# Mutating a minibinder against a flavodoxin-like protein

The binder covers a helical stretch and neighbouring loops on its target, a surface of nonpolar side chains bordered by charged ones. The target is a flavodoxin-like domain-containing protein from unclassified Candidatus Micrarchaeota, and the sequence used may be one domain of it.

Target: MKTLVAYYSLTGQTRALAEAIASRLDGGAVLDEIKPLKPYGRVTAYVFGRADVVNKKIIALSPAKRDASAFDALVLLTPIWASNFVPPIRAFVHSLPQGNGKPCVLCITYGGNYGSALDELPKLLEAKGYAVRAKIAVKNGEKIDEAIAKTAAALAAPVLENAFA

Starting binder: NSEYDEIGISLEQMFAQLRALTPEHRETVENIKRRVRAQFARAVAEGEDPEEFRDKISEDIDEELEEILDEEFIERVAEIVDDAVRQ

The two are predicted to dock like this:
Amino acid sequence: MKTLVAYYSLTGQTRALAEAIASRLDGGAVLDEIKPLKPYGRVTAYVFGRADVVNKKIIALSPAKRDASAFDALVLLTPIWASNFVPPIRAFVHSLPQGNGKPCVLCITYGGNYGSALDELPKLLEAKGYAVRAKIAVKNGEKIDEAIAKTAAALAAPVLENAFA
Amino acid sequence: NSEYDEIGISLEQMFAQLRALTPEHRETVENIKRRVRAQFARAVAEGEDPEEFRDKISEDIDEELEEILDEEFIERVAEIVDDAVRQ
């Protein structure tokens, strides 16, 4: 199973989780950082990033280095701004090719309230034909081992891996 | 609603928060605020593309704050971005 691990990160919390997941997935995984064409700044993201979340803005992204259609599975990671997933992730999902039942795992990293992010983001992916197998929330500063294990288990669900245990 | 109205509200909210959280830098924050208000007024008057203006002013503000403030303060401001989720 060839897995795309796509993420956006401003302060590095989400990147660290994405890197850890990609390094621990069986069968290999490829990291893909989602990059806005115009980057958010660490200070001004507080207001412009928040406004873009609330307005559900479809921002422009830098050209993708990876084609999601070339992968068997998707792991998508997002931080939380203004109680929801962030504009680079909305734009990425908007640009996704049809998933045709492709398995997907969603991970969020958050400090406080993540609102309806784990209801809204799965719906967008399902509308694109992705099969969301797990929705994982990781609070900033907490251990990530459980999130990594849940991600791997969710991606392996249609495989009879228990035959080896 | 015009895109410039949204940008203006966002900038005023940012400066209000910076003033409240960093009183030790009040003069610096006020000087940046004055310059940004002048740039905003000029951009509106000249009909500059609002998104292009927002992108440029954001880069300028972030760069200037990083030059004037130490790394510990920048980390505190980044924590404010995370805490905005709780508001």

Helices 1, 3 and 4 of the 87-residue binder face the target's Val43, Thr44, Tyr46, Val47 and Phe48. Every structure and outcome here is computed, and none is measured. Each round mutates the running best, initially the starting binder, and is judged against it.

## Round 1: I74L

The binder's Ile74, in helix 4, grazes target Arg42. When introduced, I74L has little effect on predicted binding, and the running best stands. Leucine rests against Arg42, apparently serving as well as its equally nonpolar isomer.

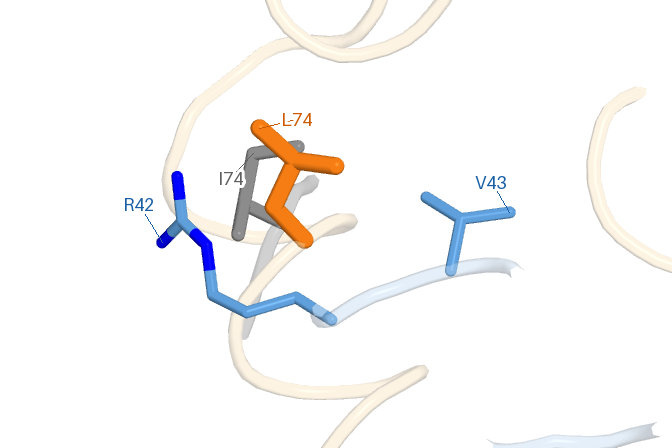
I74L beside target Arg42 and Val43, with the old side chain gray, the new one orange and target residues blue. Throughout, dashed lines are the polar contacts of just the one model drawn; the text counts only contacts that most of the models share.

## Round 2: V77F

The binder's Val77, in helix 4, touches target Val43. The V77F variant is predicted to bind far better and becomes the running best. Phenylalanine keeps Val43 and also reaches target Tyr46, while binder Asp62 gains a hydrogen bond to the target's Arg42 backbone. The ring probably spans a nonpolar surface too wide for valine.

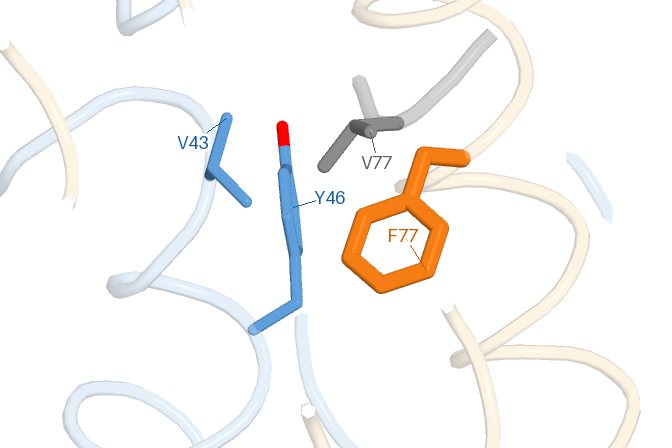
V77F with target Val43 and Tyr46.

## Round 3: D55F

The binder's Asp55, in helix 3, forms a salt bridge with target Lys38. With D55F, predicted binding is enhanced, and the mutation is carried forward. The ring lies against Lys38 and neighbouring Pro39. Covering the proline and the lysine's hydrocarbon stem seems worth more than the ion pair.

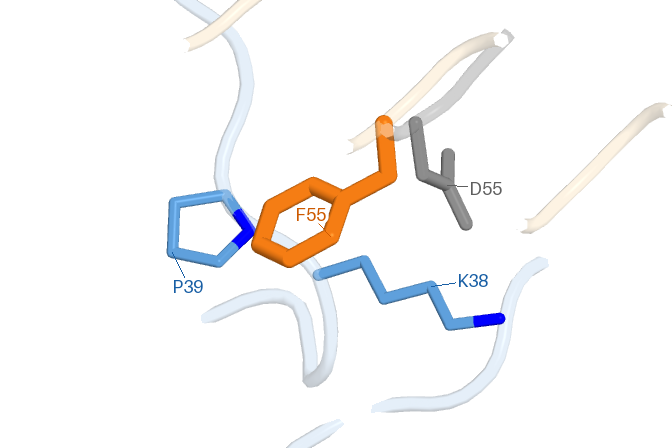
D55F with target Lys38 and Pro39.

## Round 4: I74T

Binder Ile74 now contacts target Arg42 and Val43. Predicted affinity falls sharply with I74T, which is discarded. Threonine hydrogen-bonds to Arg42 but loses Val43, and the binder shifts, taking its Ser10 and Leu11 off target Phe48. Since leucine is tolerated, this position probably needs nonpolar bulk.

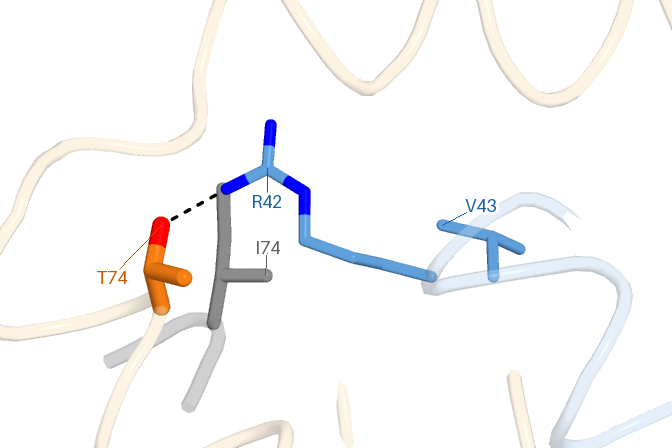
I74T with target Arg42 and Val43.

## Round 5: F55K

Binder Phe55 covers target Lys38 and Pro39. Once F55K is in the sequence, predicted affinity is much lower, so phenylalanine stays. Lysine finds no lasting partner, and binder Asp62 loses its bond to the target's Arg42 backbone. Unlike aspartate or phenylalanine, the new residue may be repelled by Lys38.

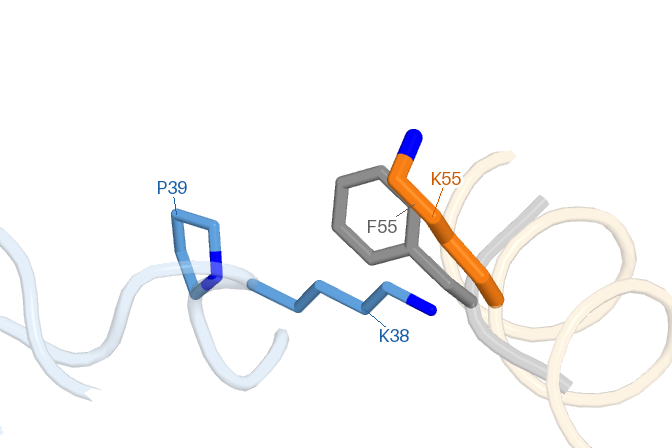
F55K with target Lys38 and Pro39.

## Round 6: E79Y

The binder's Glu79, in helix 4, touches target Gly111 and hydrogen-bonds to target Asn140. Introducing E79Y leaves predicted binding about the same, and it is not kept. Tyrosine reproduces both contacts, suggesting that the charge is dispensable. Contact with target Tyr46 passes from binder Phe77 to Ala78.

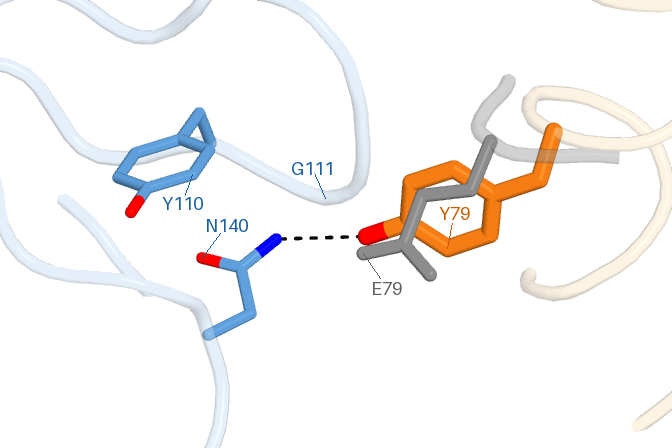
E79Y with target Tyr110, Gly111 and Asn140.

## Round 7: L69K

The binder's Leu69, in a loop, only brushes target Val43. The L69K variant is predicted to bind worse and is dropped. Lysine makes no stable target contact, and the binder sits in a different orientation. Leucine may matter mainly in supporting the binder's own structure.

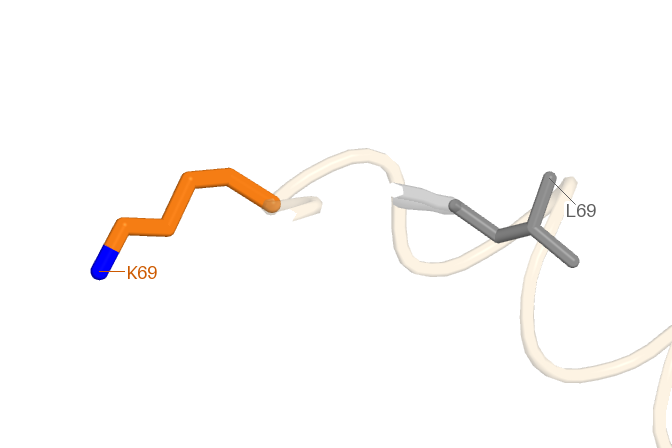
L69K, with the old binder superimposed on the new pose and no target residue near enough to draw.

## Round 8: E79L

Binder Glu79 again starts against target Gly111, hydrogen-bonded to Asn140. With E79L, predicted binding is essentially preserved, and the running best is unchanged. Leucine keeps Gly111 but cannot form the hydrogen bond, which therefore seems to contribute little.

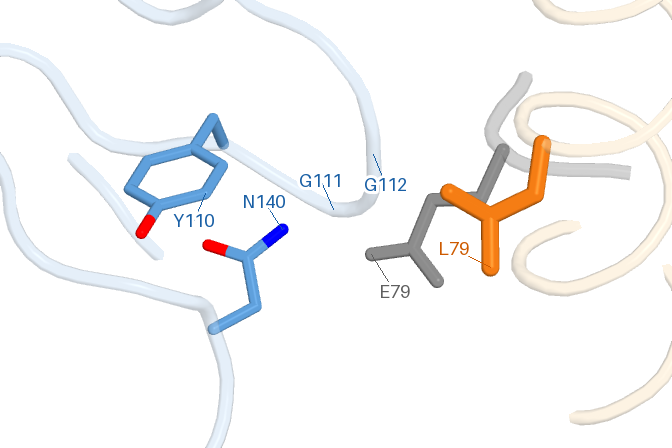
E79L with target Tyr110, Gly111, Gly112 and Asn140.

## Round 9: L69F

Binder Leu69 lies at the edge of target Val43. Predicted affinity drops steeply with L69F, and leucine is retained. The ring has no lasting target contact, and elsewhere the binder loses its hydrogen bonds from Glu6 to target Asn55 and from Asp62 to the target's Arg42 backbone. With both lysine and phenylalanine faring worse, the loop may need leucine's particular shape, though the contacts do not show why.

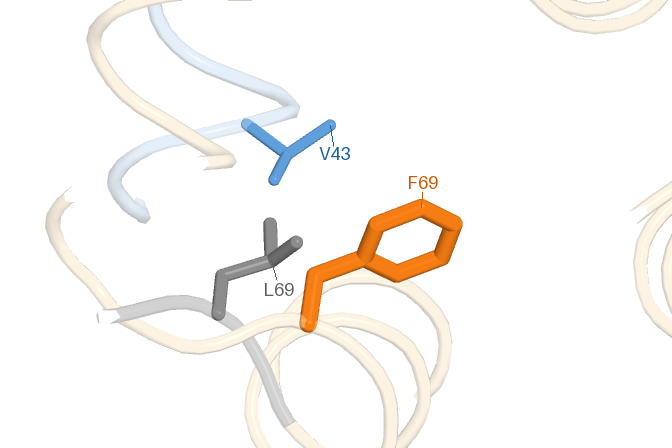
L69F with target Val43.

## Round 10: V81L

The binder's Val81, in helix 4, rests against target Tyr46. Once V81L is in place, predicted affinity is about the same, so valine stays. Leucine additionally reaches target Ala45, Arg50 and Trp81, and its backbone hydrogen-bonds to that of target Ala82. Binder Glu79 loses its bond to target Asn140, but that bond appears minor, so the lack of gain is unexplained.

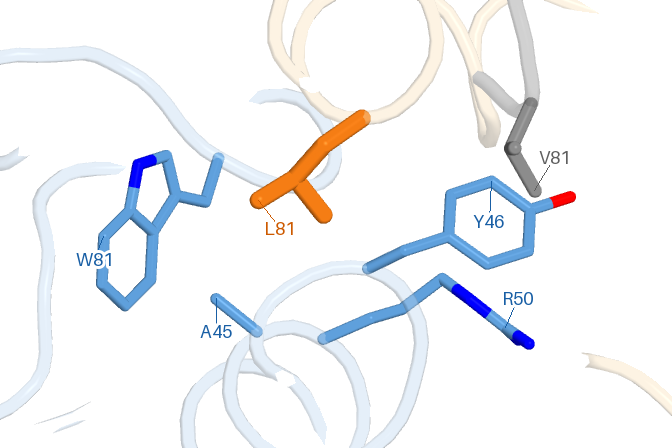
V81L with target Ala45, Tyr46, Arg50 and Trp81, the old binder superimposed on the new pose.

## Round 11: D82N

The binder's Asp82, in helix 4, hydrogen-bonds to the backbone of target Ala82. When introduced, D82N impairs predicted binding and is rejected. Asparagine touches target Trp81 instead, and binder Phe55 slips off target Pro39. A charged carboxylate is probably the better acceptor for the backbone bond.

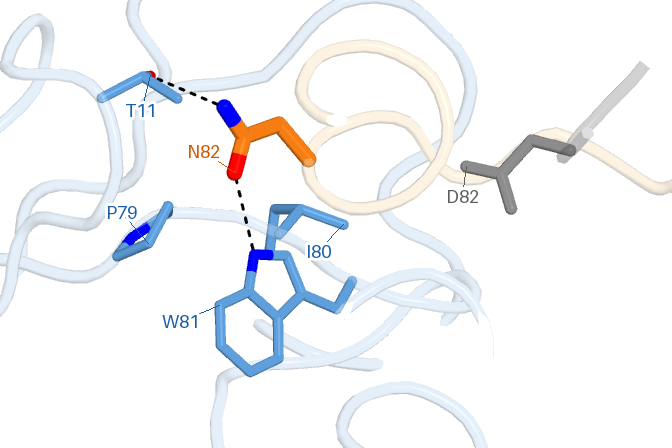
D82N with target Thr11, Pro79, Ile80 and Trp81, the old binder superimposed on the new pose.

## Round 12: M14L

The binder's Met14, in helix 1, contacts target Thr44 and Val47. The M14L variant is predicted to bind better and becomes the running best. Leucine touches only Val47, so added contact cannot explain the gain. Its less flexible side chain may cost less to fix in place.

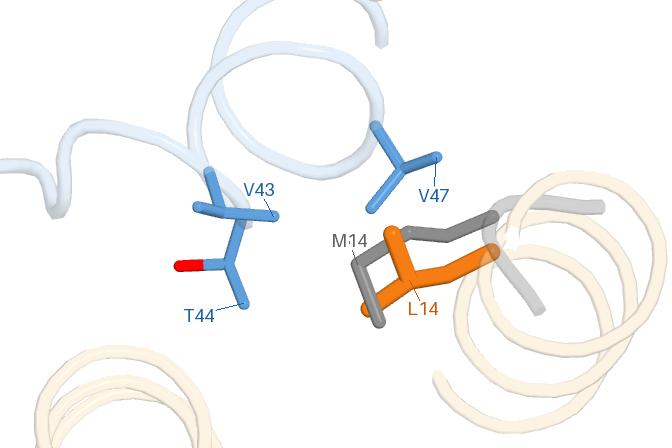
M14L with target Val43, Thr44 and Val47.

## Round 13: S10L

The binder's Ser10, in helix 1, lies against target Val47 and Phe48. With S10L, predicted binding holds roughly steady, and the mutation is not kept. Leucine adds target Ala51, but binder Phe55 loses target Pro39, and the two changes may cancel.

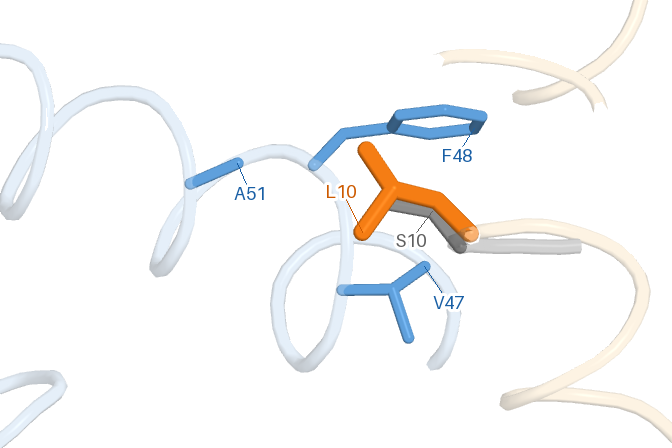
S10L with target Val47, Phe48 and Ala51.

## Round 14: I74T

Binder Ile74 still contacts target Arg42 and Val43, and I74T is now tried alongside Leu14. Predicted affinity again falls sharply, so isoleucine stays. Threonine only skims Arg42, and the binder shifts, once more pulling its Ser10 and Leu11 from target Phe48. The repeat supports a need for nonpolar bulk here.

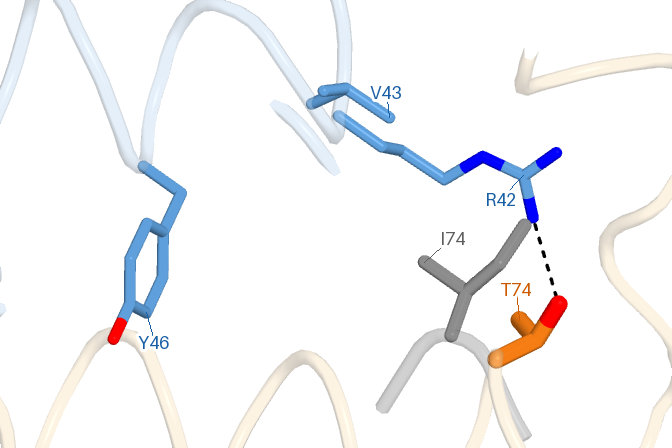
I74T with target Arg42, Val43 and Tyr46.

## Round 15: N31R

The binder's Asn31, in helix 2, has no lasting contact with the target. Once N31R is in the sequence, predicted affinity is essentially unchanged, and the running best stands. Arginine also finds no partner, presumably because it is too far from the interface.

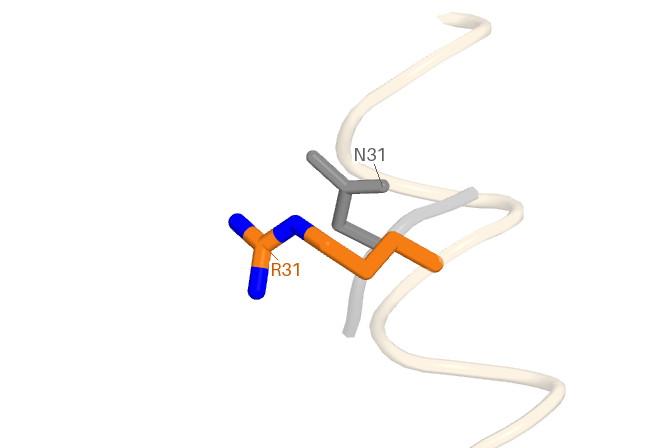
N31R, with no target residue near enough to draw.

## Round 16: A16D

The binder's Ala16, in helix 1, does not engage the target. Introducing A16D has little effect on predicted binding, and it is set aside. Aspartate likewise stays clear of the target, which probably explains why its charge is tolerated.

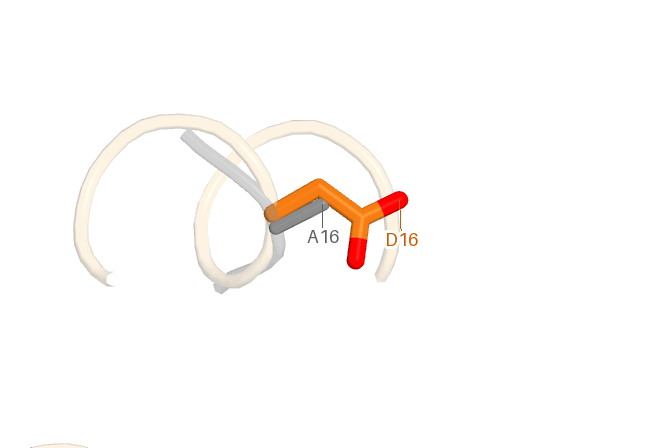
A16D, with no target residue near enough to draw.

## Round 17: E75Q

The binder's Glu75, in helix 4, makes no persistent target contact. The E75Q variant is predicted to bind about as well and is not adopted. Glutamine touches target Thr11 and hydrogen-bonds to its side chain and backbone. Such bonds may do little more than replace those to water.

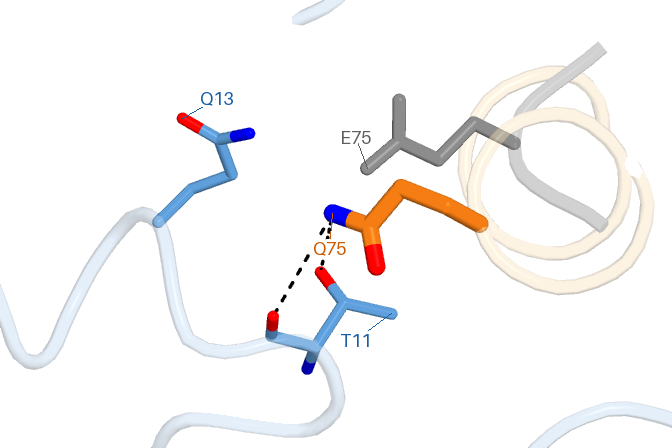
E75Q with target Thr11 and Gln13.

## Round 18: D62A

The binder's Asp62, in helix 3, nestles against target Gly41, Val43 and Thr44, hydrogen-bonding to the Val43 and Thr44 backbone and the Thr44 side chain. With D62A, predicted binding is greatly diminished, and aspartate stays. Alanine retains only a touch on Val43, and the binder's Ser58, Ile61 and Leu65 lose contacts too. The carboxylate probably anchors helix 3 by capping the start of the target's helix, where backbone NH groups lack partners.

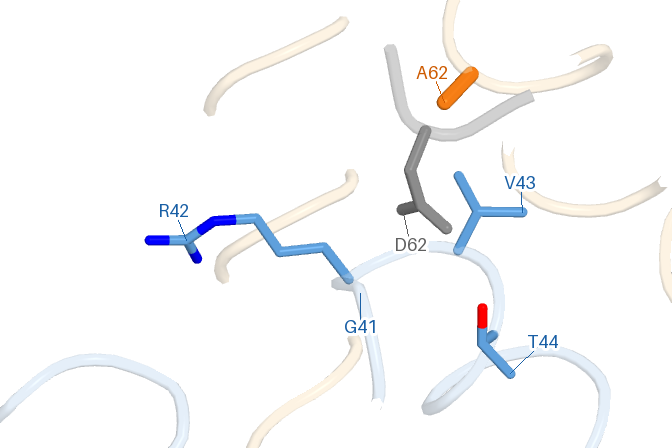
D62A with target Gly41, Arg42, Val43 and Thr44.

## What this target wants from a binder

The best design overall is M14L/D55F/V77F. It is predicted to bind far better than the starting binder, with a confidently modelled interface.

Final binder: NSEYDEIGISLEQLFAQLRALTPEHRETVENIKRRVRAQFARAVAEGEDPEEFRFKISEDIDEELEEILDEEFIERFAEIVDDAVRQ

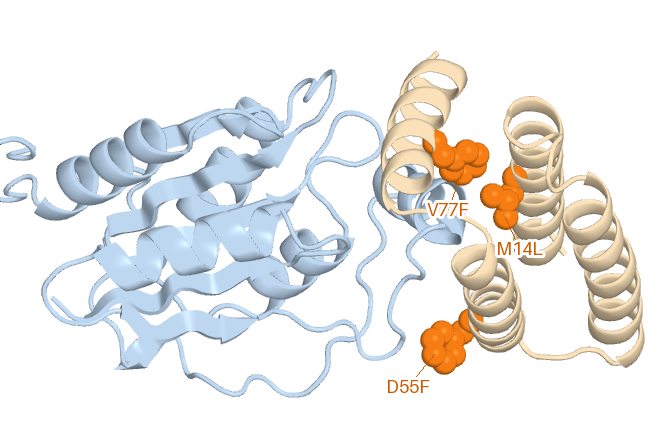
The final complex, with the target pale blue, the binder pale orange and the side chains that differ from the start as orange spheres.

The predictions favor nonpolar cover for the target's helical patch: phenylalanine at binder position 77 across Val43 and Tyr46, isoleucine or leucine at 74 beside Arg42, and leucine at 14 against Val47. At binder position 55 they favor phenylalanine over either charged residue tried, facing target Lys38 and Pro39. Binder Ile7 and Leu11 meet target Phe48 in the final model, although neither is tested by mutation.

The predictions also favor aspartates at binder positions 62 and 82, where they bond to the target's backbone, with Asp82 also pairing with target Arg50 in the final model. Leucine is preferred in the binder's loop at 69.

The changes to avoid, by these predictions, are threonine at binder position 74, lysine at 55, lysine or phenylalanine at 69, and loss of either aspartate. Binder positions 10, 16, 31, 75, 79 and 81 accept the replacements tried without clear gain, even where those add contacts.